# Fitting an antibody Fv to a HEPN domain surface

A surface that mixes aromatic and aliphatic side chains with acids and lysines poses a chemical problem: a binder must cover the nonpolar parts without depriving nearby charges of water or a partner. The target here, a HEPN domain-containing protein from the TACK group, offered such a surface, built mostly from helices. All structures and effects on binding described here were computed, not measured.

Target: MRSLSKTEELAIYSFIAYLASSARGLLIEPQIYGPFRCLDAISRFIDLLGKLGISSMYLNELKEDIDKGKYLLLYDEDKFKEFIINLNVRLAKKIKEYLSL

Starting Fv: VH: DVQLQESGPSLVKPSQTLSLTCSVTGDSSGFYAWSWIRKFPGNRLEYMGYVFFWGYPGYNPSLKSRISITRDTSKNQYYLDLNSVTTEDTATYYCANFANGYWGQGTLVTVSA VL: DIVLTQSPATLSVTPGNSVSLSCRASQSIDNYLHWYQQKSHESPRLLIKADNKRASGIPSRFSGSGSGTDFTLSINSVETEDFGMYFCQQYSDNSLTFGGGTKLEIK

In silico complex, binder last:
């Protein structure tokens, strides 16, 4: 088990603080902001993993797709909702692959 | 039932900051993001950036060093600041909510000495 | 960035006839395309979203088709109120680019 550097600890605490701040904000924000916040959190988590030396082609592609998909709310709320549904299907399939191994 | 109106100066000198306000009236519940677009002479449209009503902004990379988009939710107003303007920034400026297809009337801003 | 090329630049038509306006993307954008109309001295108006879905209040003579890189806006039986500029816009990525427009004018 390796020790975390000060830079790595800062990145972890910053991400936790982002989630905590998001939770506080969602007490009063419109419901649709919750899904956007969750997608943004996934993107930031993948960034955090990169700072910790954890990456993969799958994670990089997922982040790219999420960064595009979260902005669909600007232009097409129906596509934004479809993106979220499809994202959940995609992730469920990926997790199932690991469970069958 | 939602109206968007741009306001601000029609003439700005080079090197100054162009500041515009988008005032939103009517029932804007369910409208989550507001964008700024400009139309140059010759009808070319350029997306400038957006702000979500909760304050999260994004900008066209070509403008990233000069642009700021902010909001005041108590006034239901959305603001564009474009720094260090040149005559090439002369355009008609629009605010819009793209998801619901609402655009303001546009305001012509001329950048001239 | 994704470039949208609209053609023709100008299209002259007699009212009552039908027309097609082209928008071509430099790379696939699936169906992530909007069409806008802008009449003289008016703000842009959303016509078609997601390639082929008419926006609220848009007459059925307007339709969109295509996918990937080639998109068409069709206006069946053009009316005098339809003259003006037509723009396509992609939202497949964060560049959010517009086409150069097609001017629809009376022949």
């Amino acid at each position: 088990m390796r020790s975390l550097s000060k830079t790595e600890e800062l990145a972890i605490y910053s991400f936790i603080a982002y989630l905590a701040s998001s939770a506080r904000g969602l007490l009063i924000e419109p419901q649709i902001y919750g899904p956007f916040r969750c997608l943004d959190a996934i993107s930031r988590f993948i960034d955090l993993l990169g700072k910790l030396g954890i990456s993969s082609m799958y994670l990089n592609e997922l982040k790219e797709d999420i960064d595009k998909g979260k902005y669909l709310l600007l232009y097409d709320e129906d596509k934004f909702k479809e993106f979220i549904i499809n994202l959940n299907v995609r992730l469920a399939k990926k997790i199932k692959e690991y469970l069958s191994l | 039932d939602v109206q968007l109106q741009e306001s601000g100066p029609s003439l700005v000198k080079p090197s100054q900051t162009l500041s515009l306000t988008c005032s939103v009236t009517g029932d804007s519940s369910g409208f989550y993001a507001w964008s700024w677009i400009r139309k140059f002479p010759g009808n070319r449209l350029e997306y400038m950036g957006y702000v979500f009503f909760w304050g999260y902004p994004g900008y066209n990379p070509s403008l990233k060093s000069r642009i700021s988009i902010t909001r005041d939710t108590s006034k239901n107003q959305y603001y564009l600041d474009l720094n260090s303007v040149t005559t090439e920034d002369t355009a008609t400026y629009y605010c819009a909510n793209f998801a619901n297809g609402y655009w303001g009337q546009g305001t012509l801003v001329t950048v001239s000495a | 960035d994704i470039v949208l090329t609209q053609s023709p630049a100008t299209l002259s038509v007699t009212p009552g006839n039908s027309v097609s306006l082209s928008c071509r993307a430099s790379q696939s954008i699936d169906n992530y395309l909007h069409w806008y109309q802008q009449k003289s001295h008016e703000s842009p108006r959303l016509l078609i979203k997601a390639d082929n879905k008419r926006a609220s209040g848009i007459p059925s003579r307007f339709s969109g088709s295509g996918s990937g890189t080639d998109f068409t806006l069709s206006i069946n039986s053009v009316e005098t109120e339809d003259f003006g500029m037509y723009f396509c816009q992609q939202y497949s990525d964060n560049s959010l680019t517009f086409g150069g427009g097609t001017k629809l004018e009376i022949k």

Numbering is sequential along each chain, rather than following an antibody scheme. Binder residues carry the prefix VH or VL, and unprefixed residues belong to the target. Each round was compared with the working design, the best one so far.

At the start, VH CDR-H2 reached Pro30, Tyr33 and Phe36, both chains met the stretch from Tyr71 to Asp76, and VL CDR-L1 touched Lys79.

## CDR-H2 and the patch around Tyr33

Introduced into the starting design in round 1, VH F52L and VH W54M produced a predicted gain in binding. VH Leu52 kept the phenylalanine's contact with Phe36 but lost Leu73 and Leu74. VH Met54 gave up the tryptophan's hydrogen bond to Tyr33, still lay against Tyr33 and Phe36, and reached Arg37. Between them, VH Phe53 gained contact with Glu29 and a backbone hydrogen bond to Tyr33. Slimmer side chains may have let the loop settle against the helix. Both replacements were carried forward.

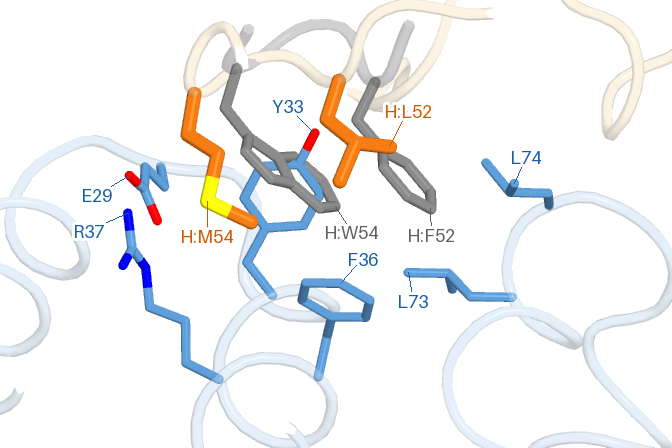
VH W54M and F52L near Tyr33, Phe36, Arg37 and Leu74, with old side chains gray, new ones orange and target residues blue. Throughout, dashed lines are the polar contacts of just the one model drawn; the text follows the consensus of the predictions, so the two can differ.

For round 2, consider VH A33L, VH L52R, VL N31K and VL N94F, which together greatly worsened predicted binding. No reliable pose emerged, so only the old contacts offered clues. VH Arg52 brought charge to a position facing Phe36, while VL Lys31 replaced a hydrogen-bond partner of Lys79 with a like charge. VL Phe94 could not repeat the asparagine's side-chain hydrogen bonding, and VH Leu33 added bulk near Tyr33 and Leu74. The set was dropped.

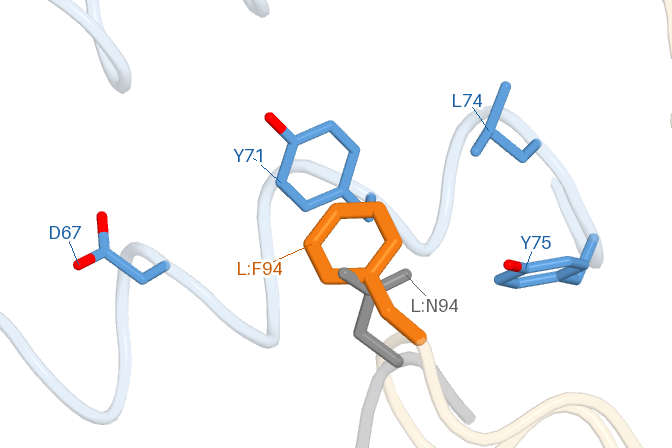
VL N94F near Tyr71, Leu74 and Tyr75, with the variant laid onto the earlier design's pose.

In round 3, predicted affinity following VH M54L and VL L96K decreased relative to the working design. The complex could not be placed with confidence. A branched leucine may have fitted Tyr33 and Phe36 less well than methionine, or lysine's charge may have been unwelcome where VL Leu96 had rested on Tyr75. Neither was kept.

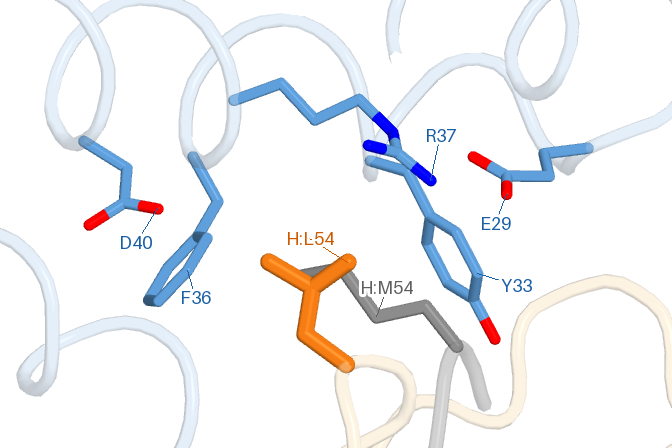
VH M54L beside Glu29, Tyr33, Phe36 and Arg37.

With VH F53I, VH M54F and VL H34S in place in round 4, modelled binding was weaker than for the working design. The pose was again uncertain. The replacements removed the ring lying on Glu29, Pro30 and Tyr33, stiffened its neighbour, and shortened the residue that had hydrogen-bonded to the Tyr75 backbone. Any of these could have mattered, and all were discarded.

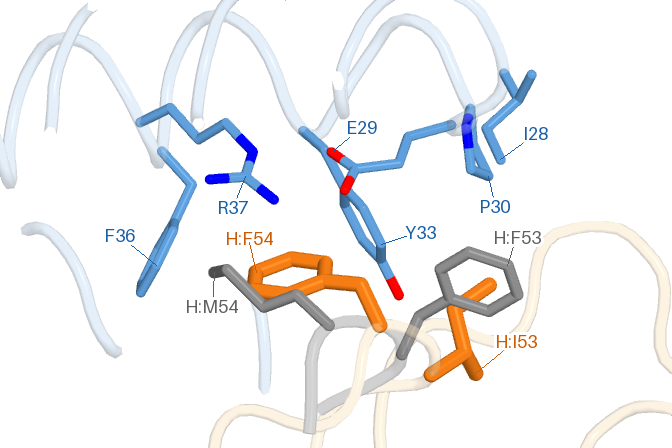
VH M54F and F53I beside Glu29, Pro30, Tyr33 and Phe36.

## The rim of the site and the aromatic contacts

With VH Y56D, VL Y32I, VL D93E and VL N94V in round 5, the predicted hold on the target was essentially unchanged. VH Asp56 formed a salt bridge with Arg44 but sat near the like-charged Asp40. VL Ile32 lost the tyrosine's packing on Leu72 and Lys79, VL Glu93 lost the salt bridge to Lys68, and VL Val94 made no steady contact. Elsewhere, VL Asp51 paired with Lys79, though close to Glu82. Gains and losses apparently cancelled, and the working design stayed as it was.

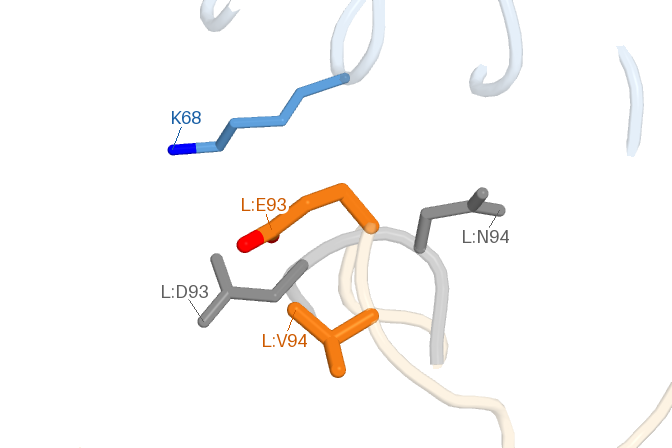
VL N94V and D93E with Lys68, the old binder laid onto the new pose.

In round 6, two changes were made to the binder: VH F53Y and VL Y91K. The predicted outcome was a steep decline. No dependable pose was found. The first merely added a hydroxyl to the ring on Pro30, whereas the second removed a ring that had touched Leu72, Tyr75, Asp76 and Lys79 and hydrogen-bonded to Asp76. That made VL Lys91 the likelier cause, despite the acid nearby. The pair was dropped.

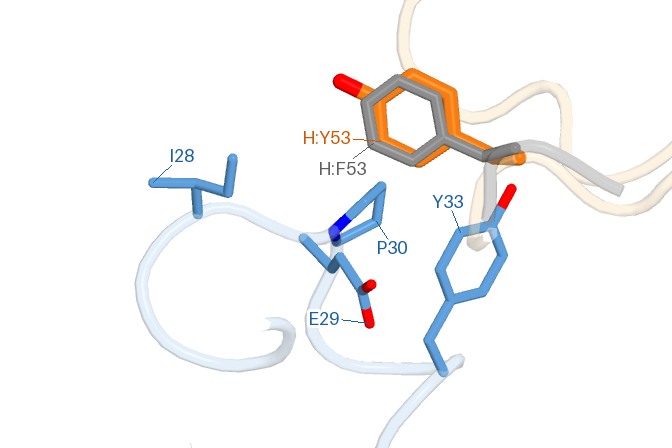
VH F53Y beside Ile28, Glu29, Pro30 and Tyr33.

Introduced into the working design in round 7, VH S29E, VH Y32F, VH F53M and VL Y91S produced a large predicted loss in binding. The pose was unresolved. Serine was probably too small to replace VL Tyr91, but the set also removed the ring of VH Phe53, took the hydroxyl from VH Tyr32 beside Ile32 and Tyr33, and put an acid near Pro30. None was retained.

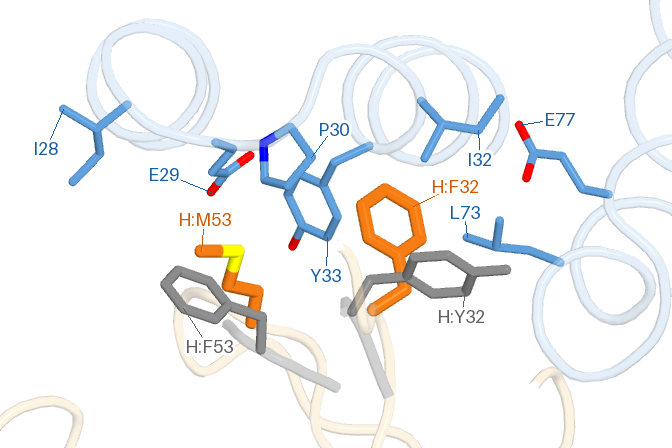
VH Y32F and F53M near Pro30, Ile32, Tyr33 and Leu73.

Consider round 8's VH S29M and VH M54V, which worsened computed binding. There was no trustworthy pose to inspect. VH Ser29 had only grazed Pro30, while VH Met54 had spanned Tyr33, Phe36 and Arg37, a reach that short, branched valine probably lacked. The added bulk at VH position 29 could also have contributed, and both replacements were left behind.

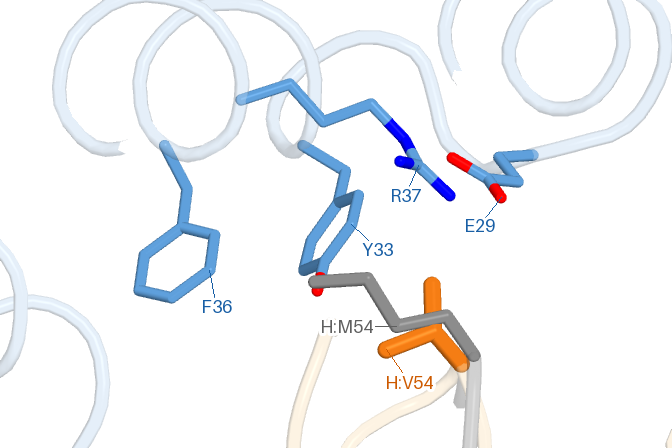
VH M54V beside Glu29, Tyr33, Phe36 and Arg37.

## CDR-H3, CDR-L3 and the stretch around Tyr75

Following VH Y32H, VH F53Y, VH A99N and VL L96S in round 9, predicted affinity increased over that of the working design. VH His32 kept the tyrosine's contacts and added a hydrogen bond to Glu77. Where alanine had barely reached the target, VH Asn99 made a backbone-to-backbone hydrogen bond with Leu74, lay against Tyr75 and Glu77, and bonded to the Glu77 backbone. VH Tyr53 and VL Ser96 preserved their predecessors' contacts, while VL Asp93 lost Lys68.

Hydrogen-bond donors plausibly suited the acidic edge, although no replacement could be credited alone. The tolerance of VH Tyr53 also strengthened the case against VL Y91K in round 6. All four entered the working design.

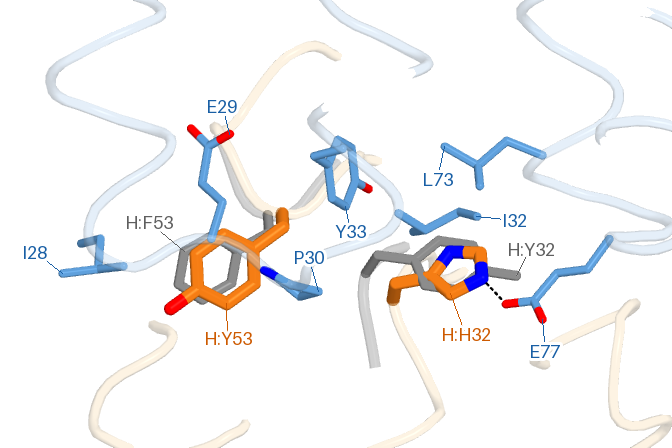
VH Y32H and F53Y near Pro30, Ile32, Tyr33 and Glu77.

With VL Y91G and VL S92E in place in round 10, predicted binding was far weaker than for the working design. VL Glu92 gained a salt bridge with Lys68, but VL Gly91 lost the packing on Leu72, Tyr75 and Asp76 and the hydrogen bond to Asp76. VH Tyr50 also lost its packing on Tyr71. An ion pair at the rim apparently could not repay the loss of a central ring, so the pair was dropped.

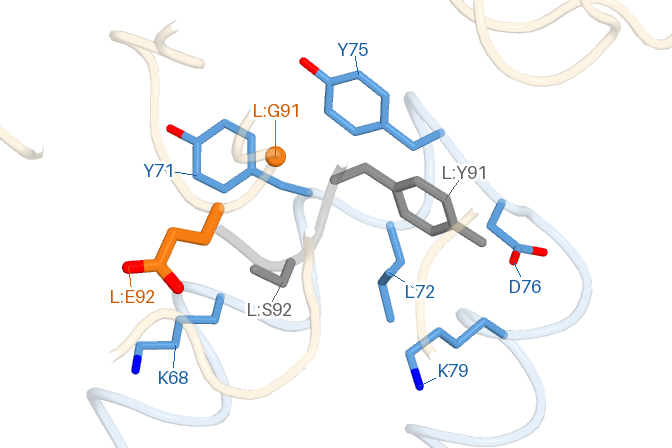
VL Y91G and S92E near Lys68, Leu72, Tyr75 and Asp76.

With VL N31T and VL S95F in round 11, the modelled hold on the target tightened. VL Thr31 kept the hydrogen bond to Lys79, and VL Phe95 only brushed Tyr75. Its neighbours, VL Asn94 and VL Ser96, gained backbone hydrogen bonds to Tyr75, though VH Asn99 lost its bond to Leu74. The benefit may therefore have come from the shape of CDR-L3. Both replacements were kept.

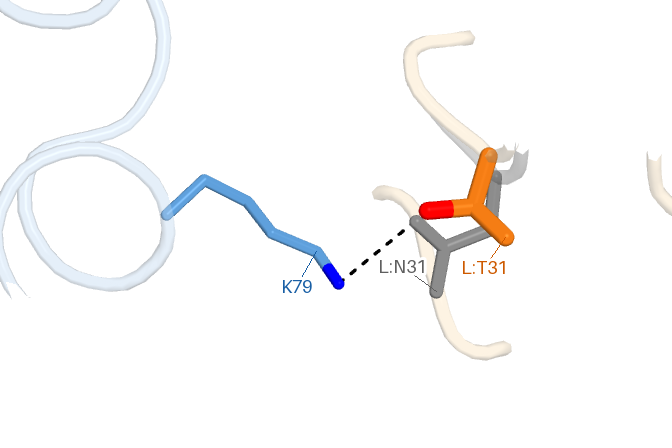
VL N31T beside Lys79.

Round 12 made two changes: VH F98M and VL N94V. The computed outcome for binding was an improvement. VH Met98 lay on Tyr75 as the phenylalanine had, and VL Val94 kept both the packing on Tyr71 and the backbone bond to Tyr75, which needed no polar side chain. VH Asn99 regained its bond to Leu74, and VL His34 touched Asp76. Flexible methionine may have eased the fit around Tyr75. Valine had made no steady contact in round 5, so its role seemed to depend on its surroundings. Both were carried forward.

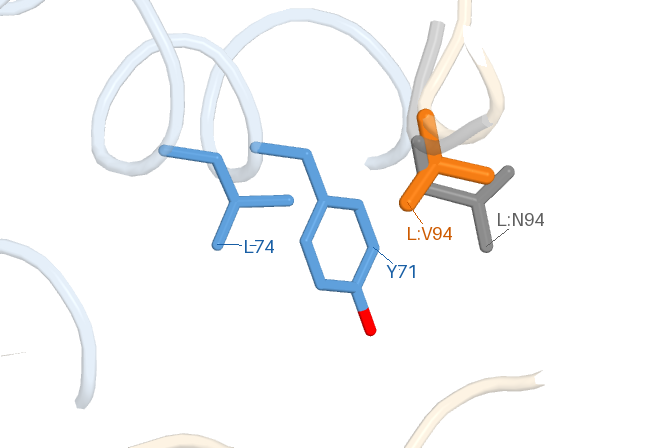
VL N94V beside Tyr71 and Leu74.

## CDR-L2 and the flanks of the central stretch

Introduced into the working design in round 13, VL A50S and VL D51E produced no net change in predicted binding. VL Ser50 touched Lys79 more lightly than alanine had, and neither acid at VL position 51 made steady contact. A salt bridge from VL Lys53 to Asp78 disappeared at no evident cost, suggesting a forgiving edge. Neither replacement was adopted.

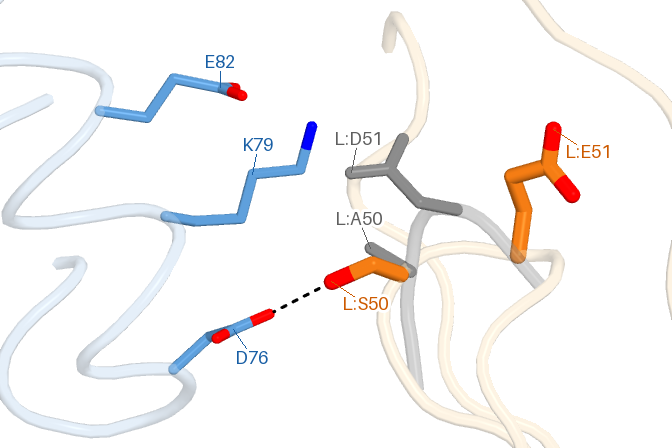
VL A50S and D51E near Asp76, Lys79 and Glu82.

In round 14, consider VH Y50F and VL S96D, which sharply worsened predicted binding. VH Phe50 still rested on Tyr71 and Leu74 but lacked the hydroxyl that had bonded to Tyr71. VL Asp96 kept the serine's contacts while placing a charge against Tyr75, and VL Tyr32 lost Leu72. Stripping water from that carboxylate may have been costly, but its effect could not be separated from the missing hydroxyl. Both were dropped.

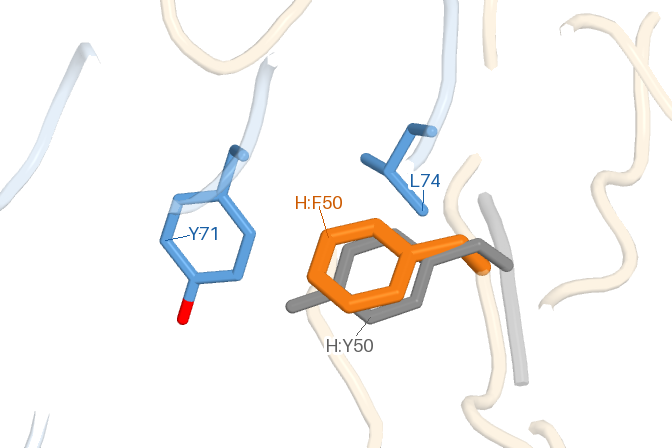
VH Y50F beside Tyr71 and Leu74.

Predicted affinity following VH N99S and VL D51A in round 15 was maintained relative to the working design. VH Ser99 kept the Leu74 backbone bond and the contact with Tyr75 but lost Glu77, and VL Ala51 made no steady contact. Asparagine's reach to Glu77 thus appeared dispensable. The working design was left unchanged.

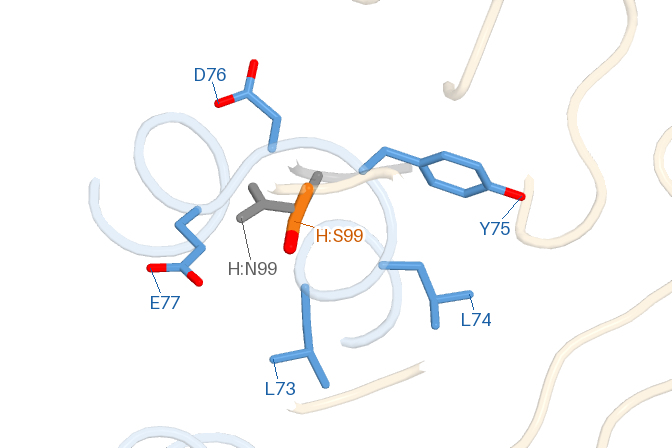
VH N99S beside Leu74, Tyr75 and Glu77.

With VH F31S, VH W34M and VL F95I in place in round 16, computed binding was stronger than for the working design. Neither VH position touched the target steadily before or after, and VL Ile95 merely skimmed Tyr75, as phenylalanine had. VH Leu52 regained Leu74, but the contacts did little to explain the gain. All three were retained.

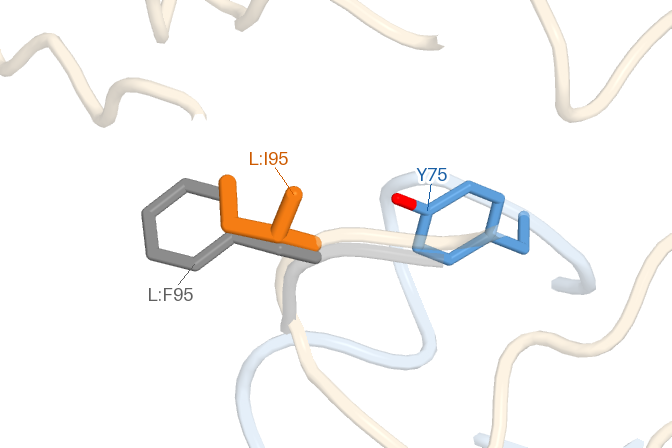
VL F95I near Tyr75.

With VH L52F, VH Y53R, VL H34I and VL D93S in round 17, the predicted hold on the target loosened. VH Phe52 extended its packing to Tyr71 and Leu73, but VH Arg53 lost Glu29 and Pro30. VL Ile34 lost the Tyr75 backbone bond and the Asp76 contact, and VL Ser93 gave up a salt bridge to Lys68. VH Asn99 also lost its bond to Leu74. The extra packing apparently could not offset these losses, and the set was discarded.

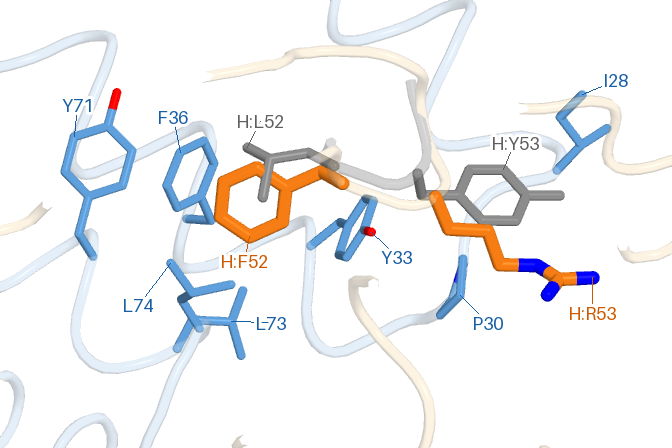
VH L52F and Y53R near Pro30, Tyr33, Phe36 and Leu74.

## What the target wants from a binder

The best design overall came from round 16 and combined the replacements of rounds 1, 9, 11, 12 and 16. It was predicted to bind far better than the start, with a confidently modelled interface.

Final Fv: VH: DVQLQESGPSLVKPSQTLSLTCSVTGDSSGSHAMSWIRKFPGNRLEYMGYVLYMGYPGYNPSLKSRISITRDTSKNQYYLDLNSVTTEDTATYYCANMNNGYWGQGTLVTVSA VL: DIVLTQSPATLSVTPGNSVSLSCRASQSIDTYLHWYQQKSHESPRLLIKADNKRASGIPSRFSGSGSGTDFTLSINSVETEDFGMYFCQQYSDVISTFGGGTKLEIK

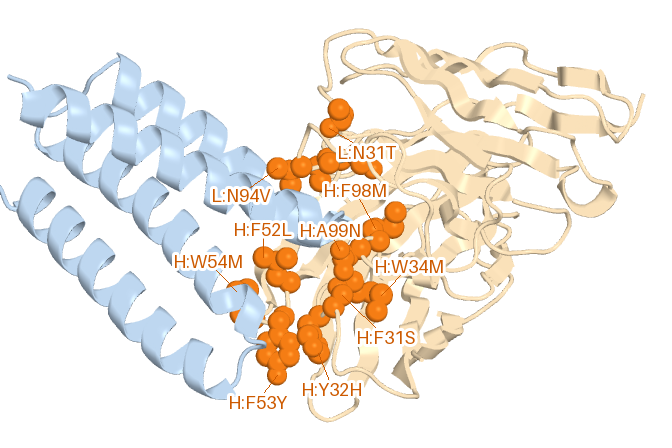
The final complex, with the target pale blue, the binder pale orange and side chains that differ from the start as orange spheres.

Because replacements always came in groups, the preferences at single positions remained inferences. Around Pro30, Tyr33 and Phe36, the predictions favored an aromatic ring at VH position 53, flanked by VH Leu52 and flexible VH Met54, with VH His32 alongside.

From Tyr71 to Asp76, they favored rings able to both pack and hydrogen-bond: VL Tyr91 above all, with VH Tyr50 and VL His34. Tyr75 was best surrounded by uncharged residues such as VH Met98, VL Val94 and VL Ser96, and a small polar residue at VH position 99 suited the stretch beside Leu74. At the rim, neutral VL Thr31 served Lys79, while salt bridges came and went with little consistent effect.

The predictions argued against removing the ring of VL Tyr91, putting either charge at VL position 96, shortening or stiffening VH Met54, and trading central packing or backbone hydrogen bonds for ion pairs at the edge.